# Walking through a nanobody interface with a phage tail assembly chaperone

The starting design is a 122-residue nanobody that sits against helices and adjoining loops of its target, a tail assembly chaperone from Caudoviricetes, the tailed phages. Every structure and every change in binding described here comes from computation, not from measurement.

Target sequence: MTNIFKLDDIRSAAERRFAPTKFELGDGTVVTLPSVLRLGEKAREKVFAAIDEITDIQDQDDKDDSEVAEAVVEVTGRILAEVADRPKKLLASLEHDDIEVQAHLYMTVLTRWTKEVQMGEAESSPS

Starting nanobody: EVQVVESGGGLVQPGGSLRLSCAASGFTPSSGIVVMGWYRQAPGNQHERVAIIDLLNRTHYPDSVKGRFTISRDNAKNTGYLQMNSLKSEDTAVYYCATDDNPDSVKNLKYWGQGTQVTVSS

A model of the two together, with the target as the first chain:
């Protein structure tokens, strides 16, 4: 079988990678995060640095889950505040009494936001 | 339940190459590898992360292996790889693959394999 690629599939994949991610809150409000690929240079630098922090925090063996969760919420909150069109509304809707649950909610939003970037080839990061 | 299995370890001469594989299975149909890392541990040492693909699909390497090691993955097969070139005796260790299909927990990498031995010796 020869390699045959459908341009419609390629177009759809590209549209998904550049499309914003939208979250409907409990009150019906929609919060929008632009695609990672559309971030301006300064926003991208902040987001990339924060992702590096999250990666290092989550790799630490000497902290308990609650301490890790607190750090994840702080750093992830900074990312969401930088990129969301309505950051205060989004962060308020993600609050939870149990910090581990709150960290889970924050990471779920972050993971959904970055999902389409994850489907491409990995790129070298500047050190 | 998710299982991670490394393969491709073995004995190699200094300057040689090895390609490690990381086969993940048991993910739900809507999931797959999102974040993946390779770690190594020599006797008496703490583990060291030698490669990672992060949430933004970027690769990172410590200076000790940069330029010699390359992480990659094939998401259609839920498989990751570590190409190790120009191997040195100090690369001798047990190598672990760690992966996560939905990094929504306090720990970024939930699933770890049992490890594969790499020995670089004359």
């Amino acid at each position: 079988m020869t390699n045959i690629f459908k341009l419609d599939d390629i177009r759809s994949a590209a549209e998904r990678r550049f499309a914003p991610t939208k979250f409907e809150l409990g009150d019906g409000t929609v919060v929008t995060l632009p695609s990672v690929l559309r971030l301006g240079e300064k926003a991208r630098e902040k987001v990339f640095a924060a992702i590096d922090e999250i990666t290092d925090i989550q790799d630490q063996d000497d902290k308990d889950d609650s301490e890790v969760a607190e750090a994840v919420v702080e750093v992830t909150g900074r990312i969401l505040a930088e990129v969301a069109d309505r950051p205060k509304k989004l962060l308020a809707s993600l609050e939870h009494d149990d910090i581990e649950v709150q960290a889970h909610l924050y990471m779920t939003v972050l993971t959904r936001w970055t999902k389409e970037v994850q489907m491409g080839e990995a790129e070298s990061s500047p050190s | 339940e998710v299982q991670v299995v490394e393969s491709g370890g073995g004995l190699v001469q200094p300057g040689g190459s090895l390609r490690l594989s990381c086969a993940a299975s048991g993910f739900t149909p809507s999931s797959g590898i999102v974040v993946m890392g390779w770690y190594r541990q020599a006797p008496g040492n703490q583990h060291e992360r030698v490669a990672i693909i992060d949430l933004l699909n970027r690769t990172h390497y410590p200076d000790s292996v940069k330029g010699r090691f390359t992480i990659s993955r094939d998401n259609a097969k839920n498989t990751g790889y570590l190409q190790m070139n120009s191997l040195k005796s100090e690369d001798t260790a047990v190598y672990y693959c760690a992966t996560d299909d939905n990094p929504d927990s306090v720990k970024n990498l939930k699933y770890w394999g049992q490890g594969t031995q790499v020995t670089v010796s004359s």

Residues are numbered sequentially along each chain, not by an antibody scheme.

The binder's CDR2 loop supplies much of the interface. Its L55 and L56 rest on a largely hydrophobic patch formed by target V36, F48, I51, L110 and T114. Binder R58 lies against target F48 and forms a salt bridge with target D52, an acid that is also close to binder D54. Binder N57 and T59 hydrogen-bond to the backbone of the target's C-terminal tail.

CDR3 reaches target Q58, H104 and T111, and its V106 touches target D65, V68 and A69. From the framework, Y39 hydrogen-bonds to target D59 and R49 pairs with target D56.

Each mutant is built from, and compared with, the best design so far, called the incumbent.

## I53S and N57G

The first mutant combines two CDR2 replacements, I53S and N57G, and is expected to enhance affinity. Both shorten side chains that face the target's tail. Binder I53 touches target A122, whereas serine finds no steady partner. Binder N57 hydrogen-bonds to the backbone of target V117, G120, E121 and E123, whereas glycine only grazes target Q118 through G120.

Nearby, binder L56 gains a backbone hydrogen bond with target M119, and binder L55 loses contact with target I51. Glycine's flexibility may let the loop settle more comfortably, but neither replacement can be credited alone. Both are carried forward.

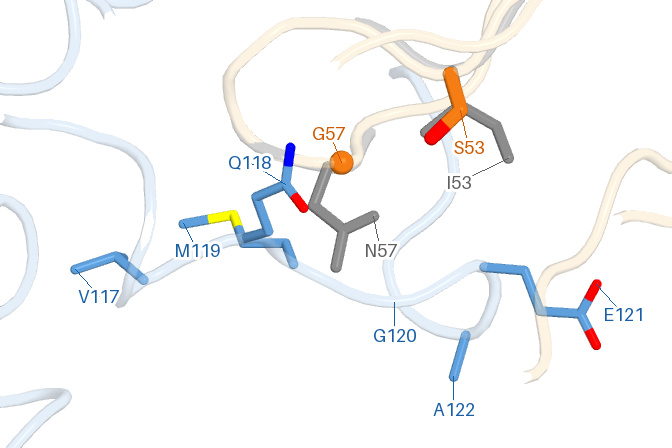
I53S and N57G beside target V117 through A122, with old side chains in gray, new ones in orange and target residues in blue. These views use one predicted model apiece and draw its polar contacts as dashes; the text goes by what most predictions agree on, which may be fewer bonds.

## P103F

In CDR3, P103F is expected to leave affinity about the same. Proline only skims target Q58, M107 and T111. Phenylalanine reaches the hydrophobic side chains of target I51, I54 and M107, and its backbone hydrogen-bonds to target Q58. Binder N102 also gains hydrogen bonds to target T108 and T111.

However, binder S105 loses its hydrogen bond to target Q58, and binder V106 leaves target D65 and V68. Gains and losses plausibly cancel, and the incumbent keeps its proline.

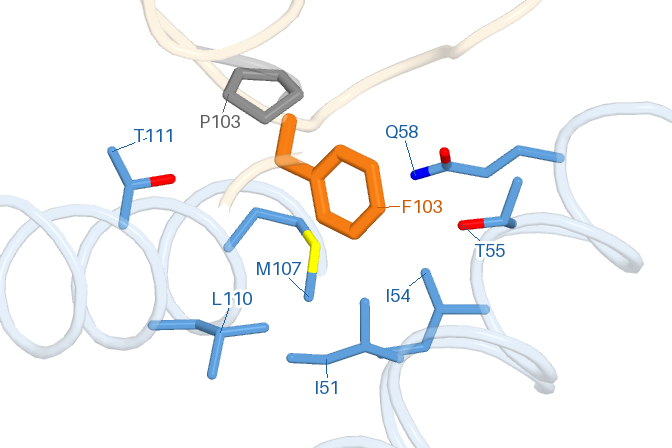
P103F with nearby target residues, including I51, I54, Q58 and M107.

## H60Y and V106L

Pairing H60Y in CDR2 with V106L in CDR3 is expected to reduce affinity. Binder H60 brushes target D52, while the larger tyrosine rests on target T55. The leucine at binder position 106 contacts target T55, Q58 and D59 instead of D65, V68 and A69.

The whole pose shifts. Binder N102 gains hydrogen bonds, but binder R58 comes off target F48, and the backbone hydrogen bonds from binder S30 and S105 disappear. The rearrangement may cost more than it returns, though the effects of the two replacements cannot be separated. Neither is kept.

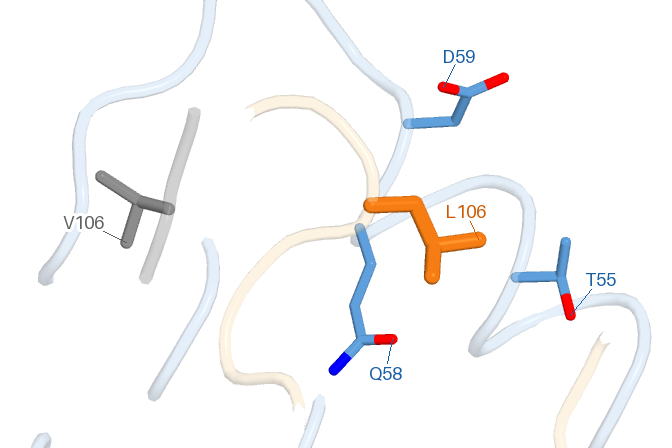
V106L near target T55, Q58 and D59, with the old binder laid onto the new pose.

## D54V

The CDR2 replacement D54V is expected to enhance affinity greatly. The aspartate lies against hydrophobic target I51 and close to negatively charged target D52, an awkward setting for a carboxylate. Valine is uncharged and makes only light contact with target I51 and T55, so the likely benefit is relief from repulsion and from the cost of partly burying a charge.

The pose adjusts as well. Binder L55 now meets target I51 and T111, and binder L56 reaches target V117, although backbone hydrogen bonds to target M119 and Q58 are lost. A replacement can thus help while making little contact itself. V54 joins S53 and G57 in the incumbent.

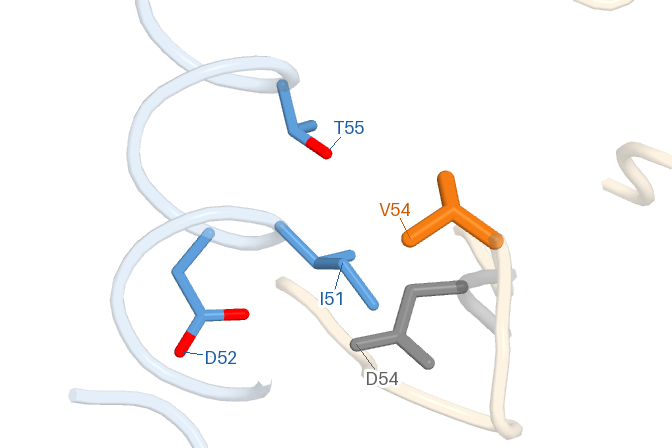
D54V beside target I51, D52 and T55.

## G57A

With G57A, which adds a methyl group to CDR2, the mutant is expected to have reduced affinity. Glycine lightly touches target Q118 and S124. Alanine rests against target M119, and binder R58 adds packing against target D52.

These contacts do not explain the loss. One possibility is that the loop needs backbone angles that glycine adopts more easily than alanine. G57 stays.

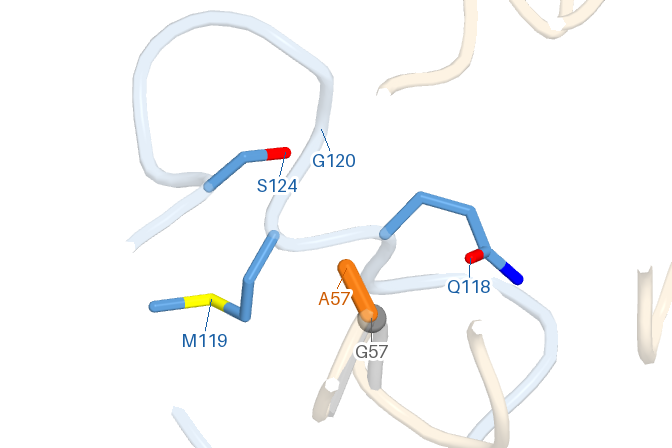
G57A with target Q118, M119, G120 and S124.

## V54D and G57N

Restoring two starting residues in CDR2, through V54D and G57N, is expected to reduce affinity sharply. The asparagine hydrogen-bonds to target Q118, which glycine only grazes, and the backbones of binder V34 and L55 bond to it too. But the aspartate again puts a negative charge beside target D52, the pose moves, and binder L55 and R58 lose their contacts with target T111 and I51, respectively.

Given the D54V result, renewed repulsion is a likely cause, with the share of G57N unknown. The incumbent is unchanged.

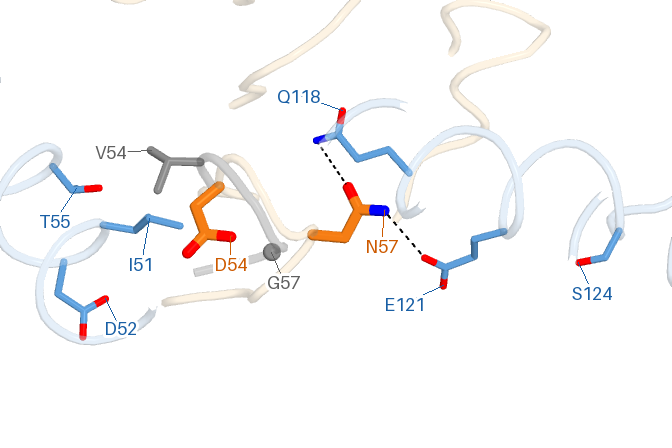
V54D and G57N among target residues that include I51, D52, T55 and Q118.

## R58F

Placing an aromatic ring in CDR2 with R58F is expected to reduce affinity greatly. Arginine does two jobs here: it lies along target F48, I51 and S124, and its positive tip forms a salt bridge with target D52. Phenylalanine keeps contact with target F48 and I51 and reaches G120, but offers the acid no charge.

Binder L55 also slips off target T111. The missing salt bridge is the simplest explanation, and R58 is retained.

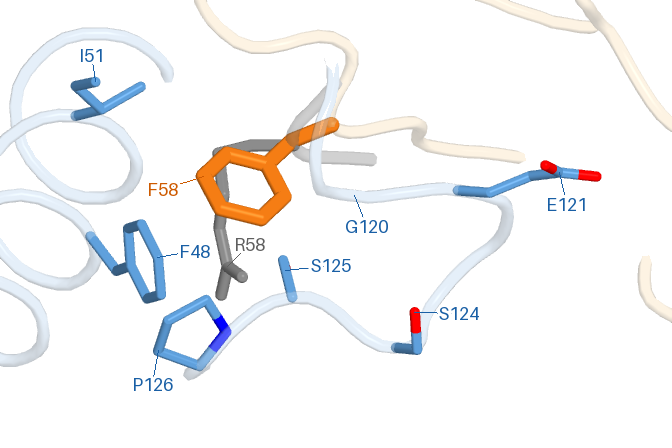
R58F near target F48, I51 and tail residues including G120 and S124.

## L55N and R58P

The mutant carrying L55N and R58P, both in CDR2, is expected to have much lower affinity. In the incumbent, L55 nestles against target I51, L110 and T111, while R58 engages target F48, I51 and D52. The mutant cannot be placed reliably on the target, so its contacts are unknown.

On chemical grounds, asparagine is a polar substitute in a hydrophobic spot, and proline removes the charge while constraining the backbone. Either could be damaging, and both are discarded.

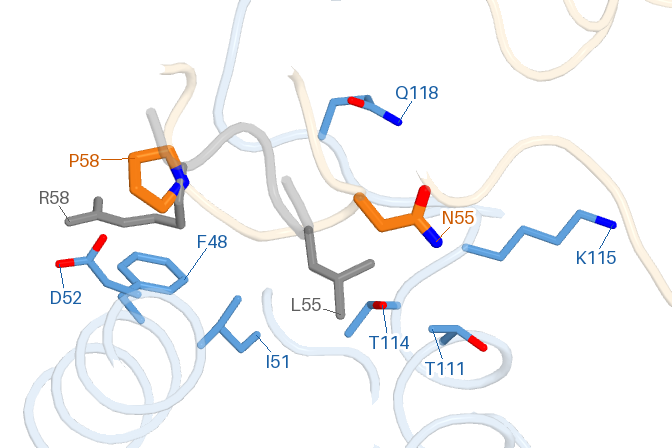
L55N and R58P with target residues including F48, I51, D52 and T111.

## L55M

L55M exchanges one hydrophobic CDR2 side chain for another and is expected to reduce affinity. Methionine preserves leucine's contacts with target I51 and L110 but not with T111. Branched leucine probably fits this surface better, and the more flexible methionine may give up more freedom on binding. The incumbent keeps L55.

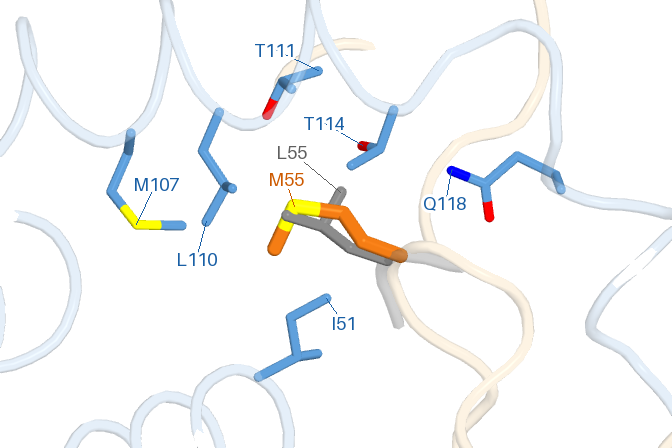
L55M against target residues including I51, M107, L110 and T111.

## Y61G

Removing a side chain at the end of CDR2 with Y61G is expected to reduce affinity. The tyrosine lies against target P126, near the tip of the tail, and glycine makes no lasting contact.

The effect spreads. Binder R58 leaves target F48 and I51 while adding contact with target D52, and binder H60 loses its hydrogen bond to that acid. This suggests that Y61 helps position its neighbours as well as touching the target. It stays in place.

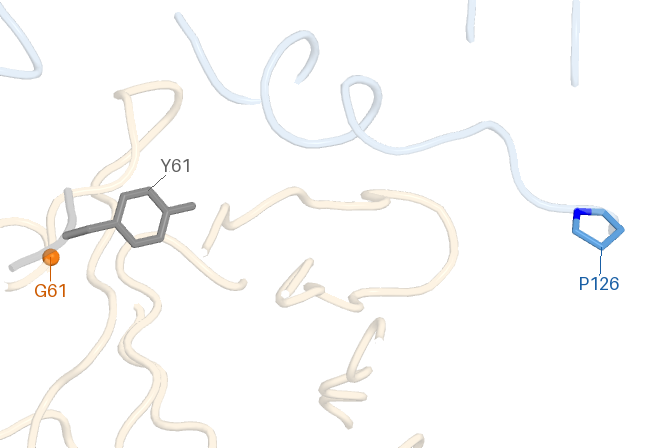
Y61G beside target P126.

## R58Y

For R58Y in CDR2, a large reduction in affinity is expected. Tyrosine touches target I51 and D52, but lacks arginine's salt bridge and its contacts with target F48 and S124. A neutral hydroxyl appears to be no substitute for a positive charge, and a new contact between binder P103 and target T111 does not compensate. The replacement is dropped.

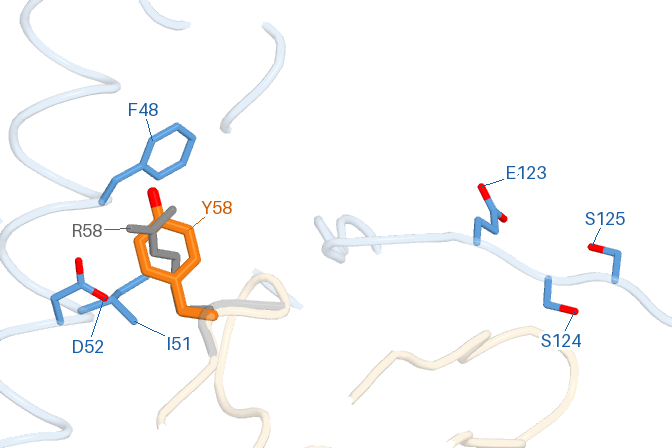
R58Y with target F48, I51, D52 and E123 through S125.

## R58E

Reversing the charge at the same position, R58E is expected to reduce affinity steeply. Glutamate still lies against target F48 and I51, but its carboxylate now sits near target D52, turning attraction into repulsion. New backbone hydrogen bonds, from binder L56 to target M119 and binder R73 to target A122, do not rescue it.

As at binder position 54, an acid near target D52 seems unwelcome. The incumbent stands.

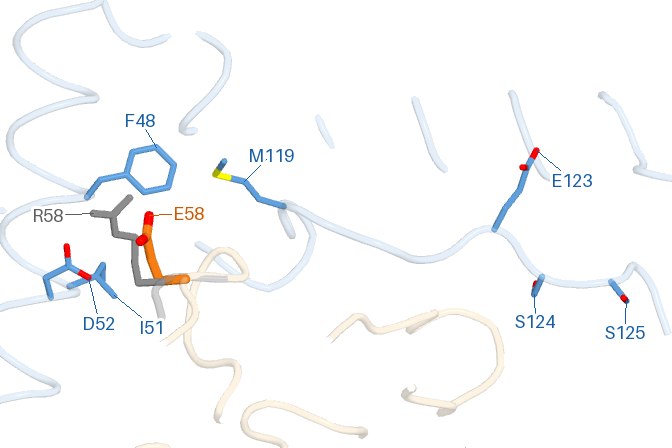
R58E near target residues including F48, I51, D52 and M119.

## L55V and R58L

Together, the CDR2 replacements L55V and R58L are expected to reduce affinity by a wide margin. The shorter valine holds target I51 but no longer reaches L110 or T111. Leucine at binder position 58 covers target F48 and I51 without the salt bridge.

Backbone hydrogen bonds form to target Q118, M119 and A122, yet apparently cannot offset these losses. Either replacement may contribute, and neither is carried forward.

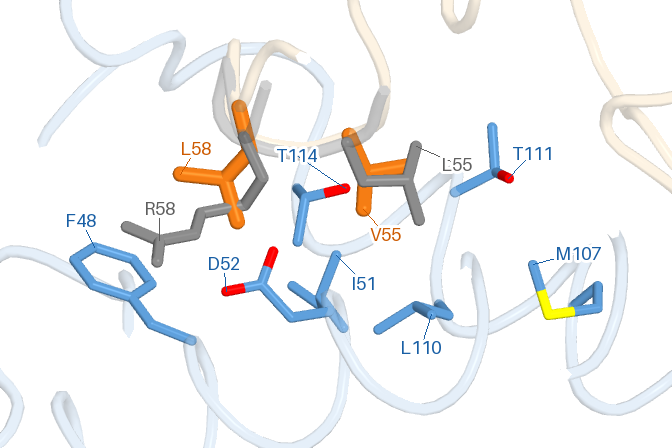
L55V and R58L with target residues including F48, I51, D52, L110 and T111.

## R58I

R58I, a branched hydrophobic replacement in CDR2, is expected to reduce affinity, though less severely than the other replacements at this position. Isoleucine keeps contact with target F48 and I51 and loses the salt bridge to D52. The backbones of binder L56 and G57 gain hydrogen bonds to target M119 and Q118.

The contacts do not show why isoleucine costs less. Every single replacement of R58 gives up the salt bridge and fares worse, which points to the charge pair as important. Arginine remains.

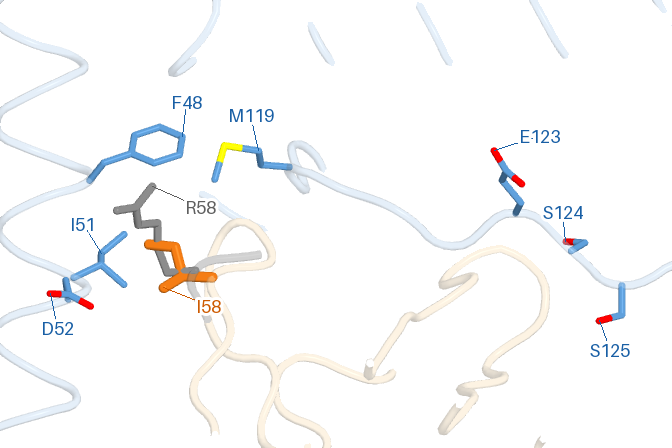
R58I beside target residues including F48, I51, D52 and M119.

## P103F with V54 present

Made in an incumbent that now carries V54, the CDR3 replacement P103F is expected to enhance affinity. Proline contacts target M107 alone. Phenylalanine spans target I51, I54 and M107, a hydrophobic surface well suited to an aromatic ring, and its backbone hydrogen-bonds to target Q58.

The earlier P103F mutant makes these same contacts, but this time nothing is lost elsewhere. The contacts of binder S105 with target Q58 and binder V106 with target D65 are already gone after D54V, which may be why the ring now yields a net gain. A neutral replacement can be worth retesting once the pose has changed. F103 is kept.

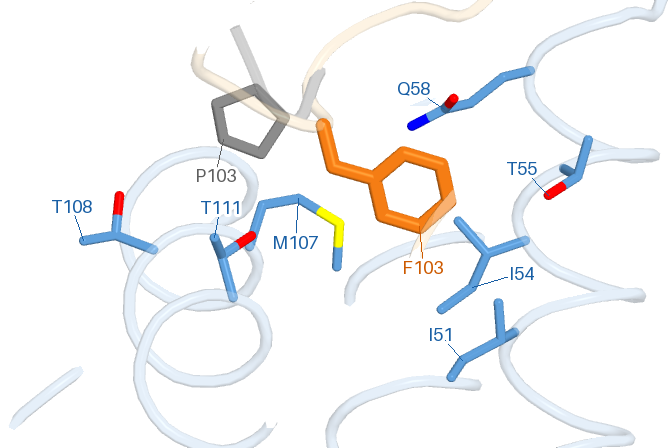
P103F among target residues including I51, I54, Q58, M107 and T111.

## The final design

The best design overall carries I53S, D54V, N57G and P103F. Together they are expected to enhance affinity greatly over the start, and the interface is predicted with confidence.

Final nanobody: EVQVVESGGGLVQPGGSLRLSCAASGFTPSSGIVVMGWYRQAPGNQHERVAISVLLGRTHYPDSVKGRFTISRDNAKNTGYLQMNSLKSEDTAVYYCATDDNFDSVKNLKYWGQGTQVTVSS

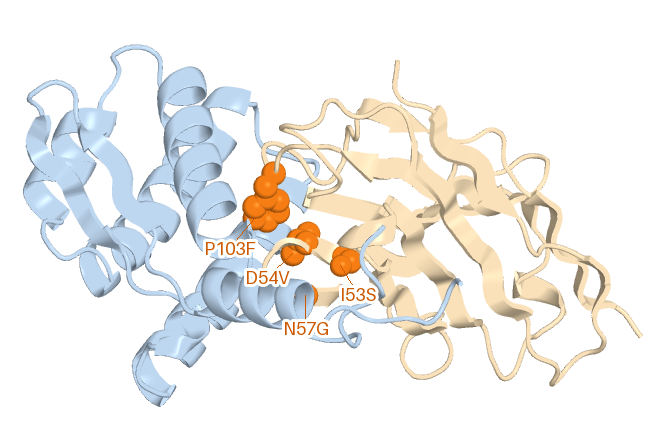
The whole final complex, with the target in pale blue, the binder in pale orange and side chains that differ from the start as orange spheres.

## What this target wants from a binder

The predictions favor hydrophobic coverage of the surface around target I51. Binder L55 covers target I51, L110 and T111, and leucine does better there than methionine. Binder L56, never varied, extends the coverage to target V36, F48, T114 and V117. With V54 present, phenylalanine at binder position 103 usefully adds target I54 and M107.

They also favor respecting the negative charge of target D52. That means arginine at binder position 58, supplying both packing and a salt bridge, and an uncharged residue such as valine at position 54. Binder G57 and Y61 are worth keeping, probably for the shape of the loop. Polar contacts complete the final model, although their individual value is untested: binder H60 with target D52, binder R49 with target D59, binder K107 with target D61, and the CDR3 backbone with target Q58.

The predictions argue against acids at binder positions 54 and 58, neutral substitutes for R58, and the pairing of H60Y with V106L. Extra hydrogen bonds to the target's tail are a poor guide, since they appear in several mutants expected to bind more weakly.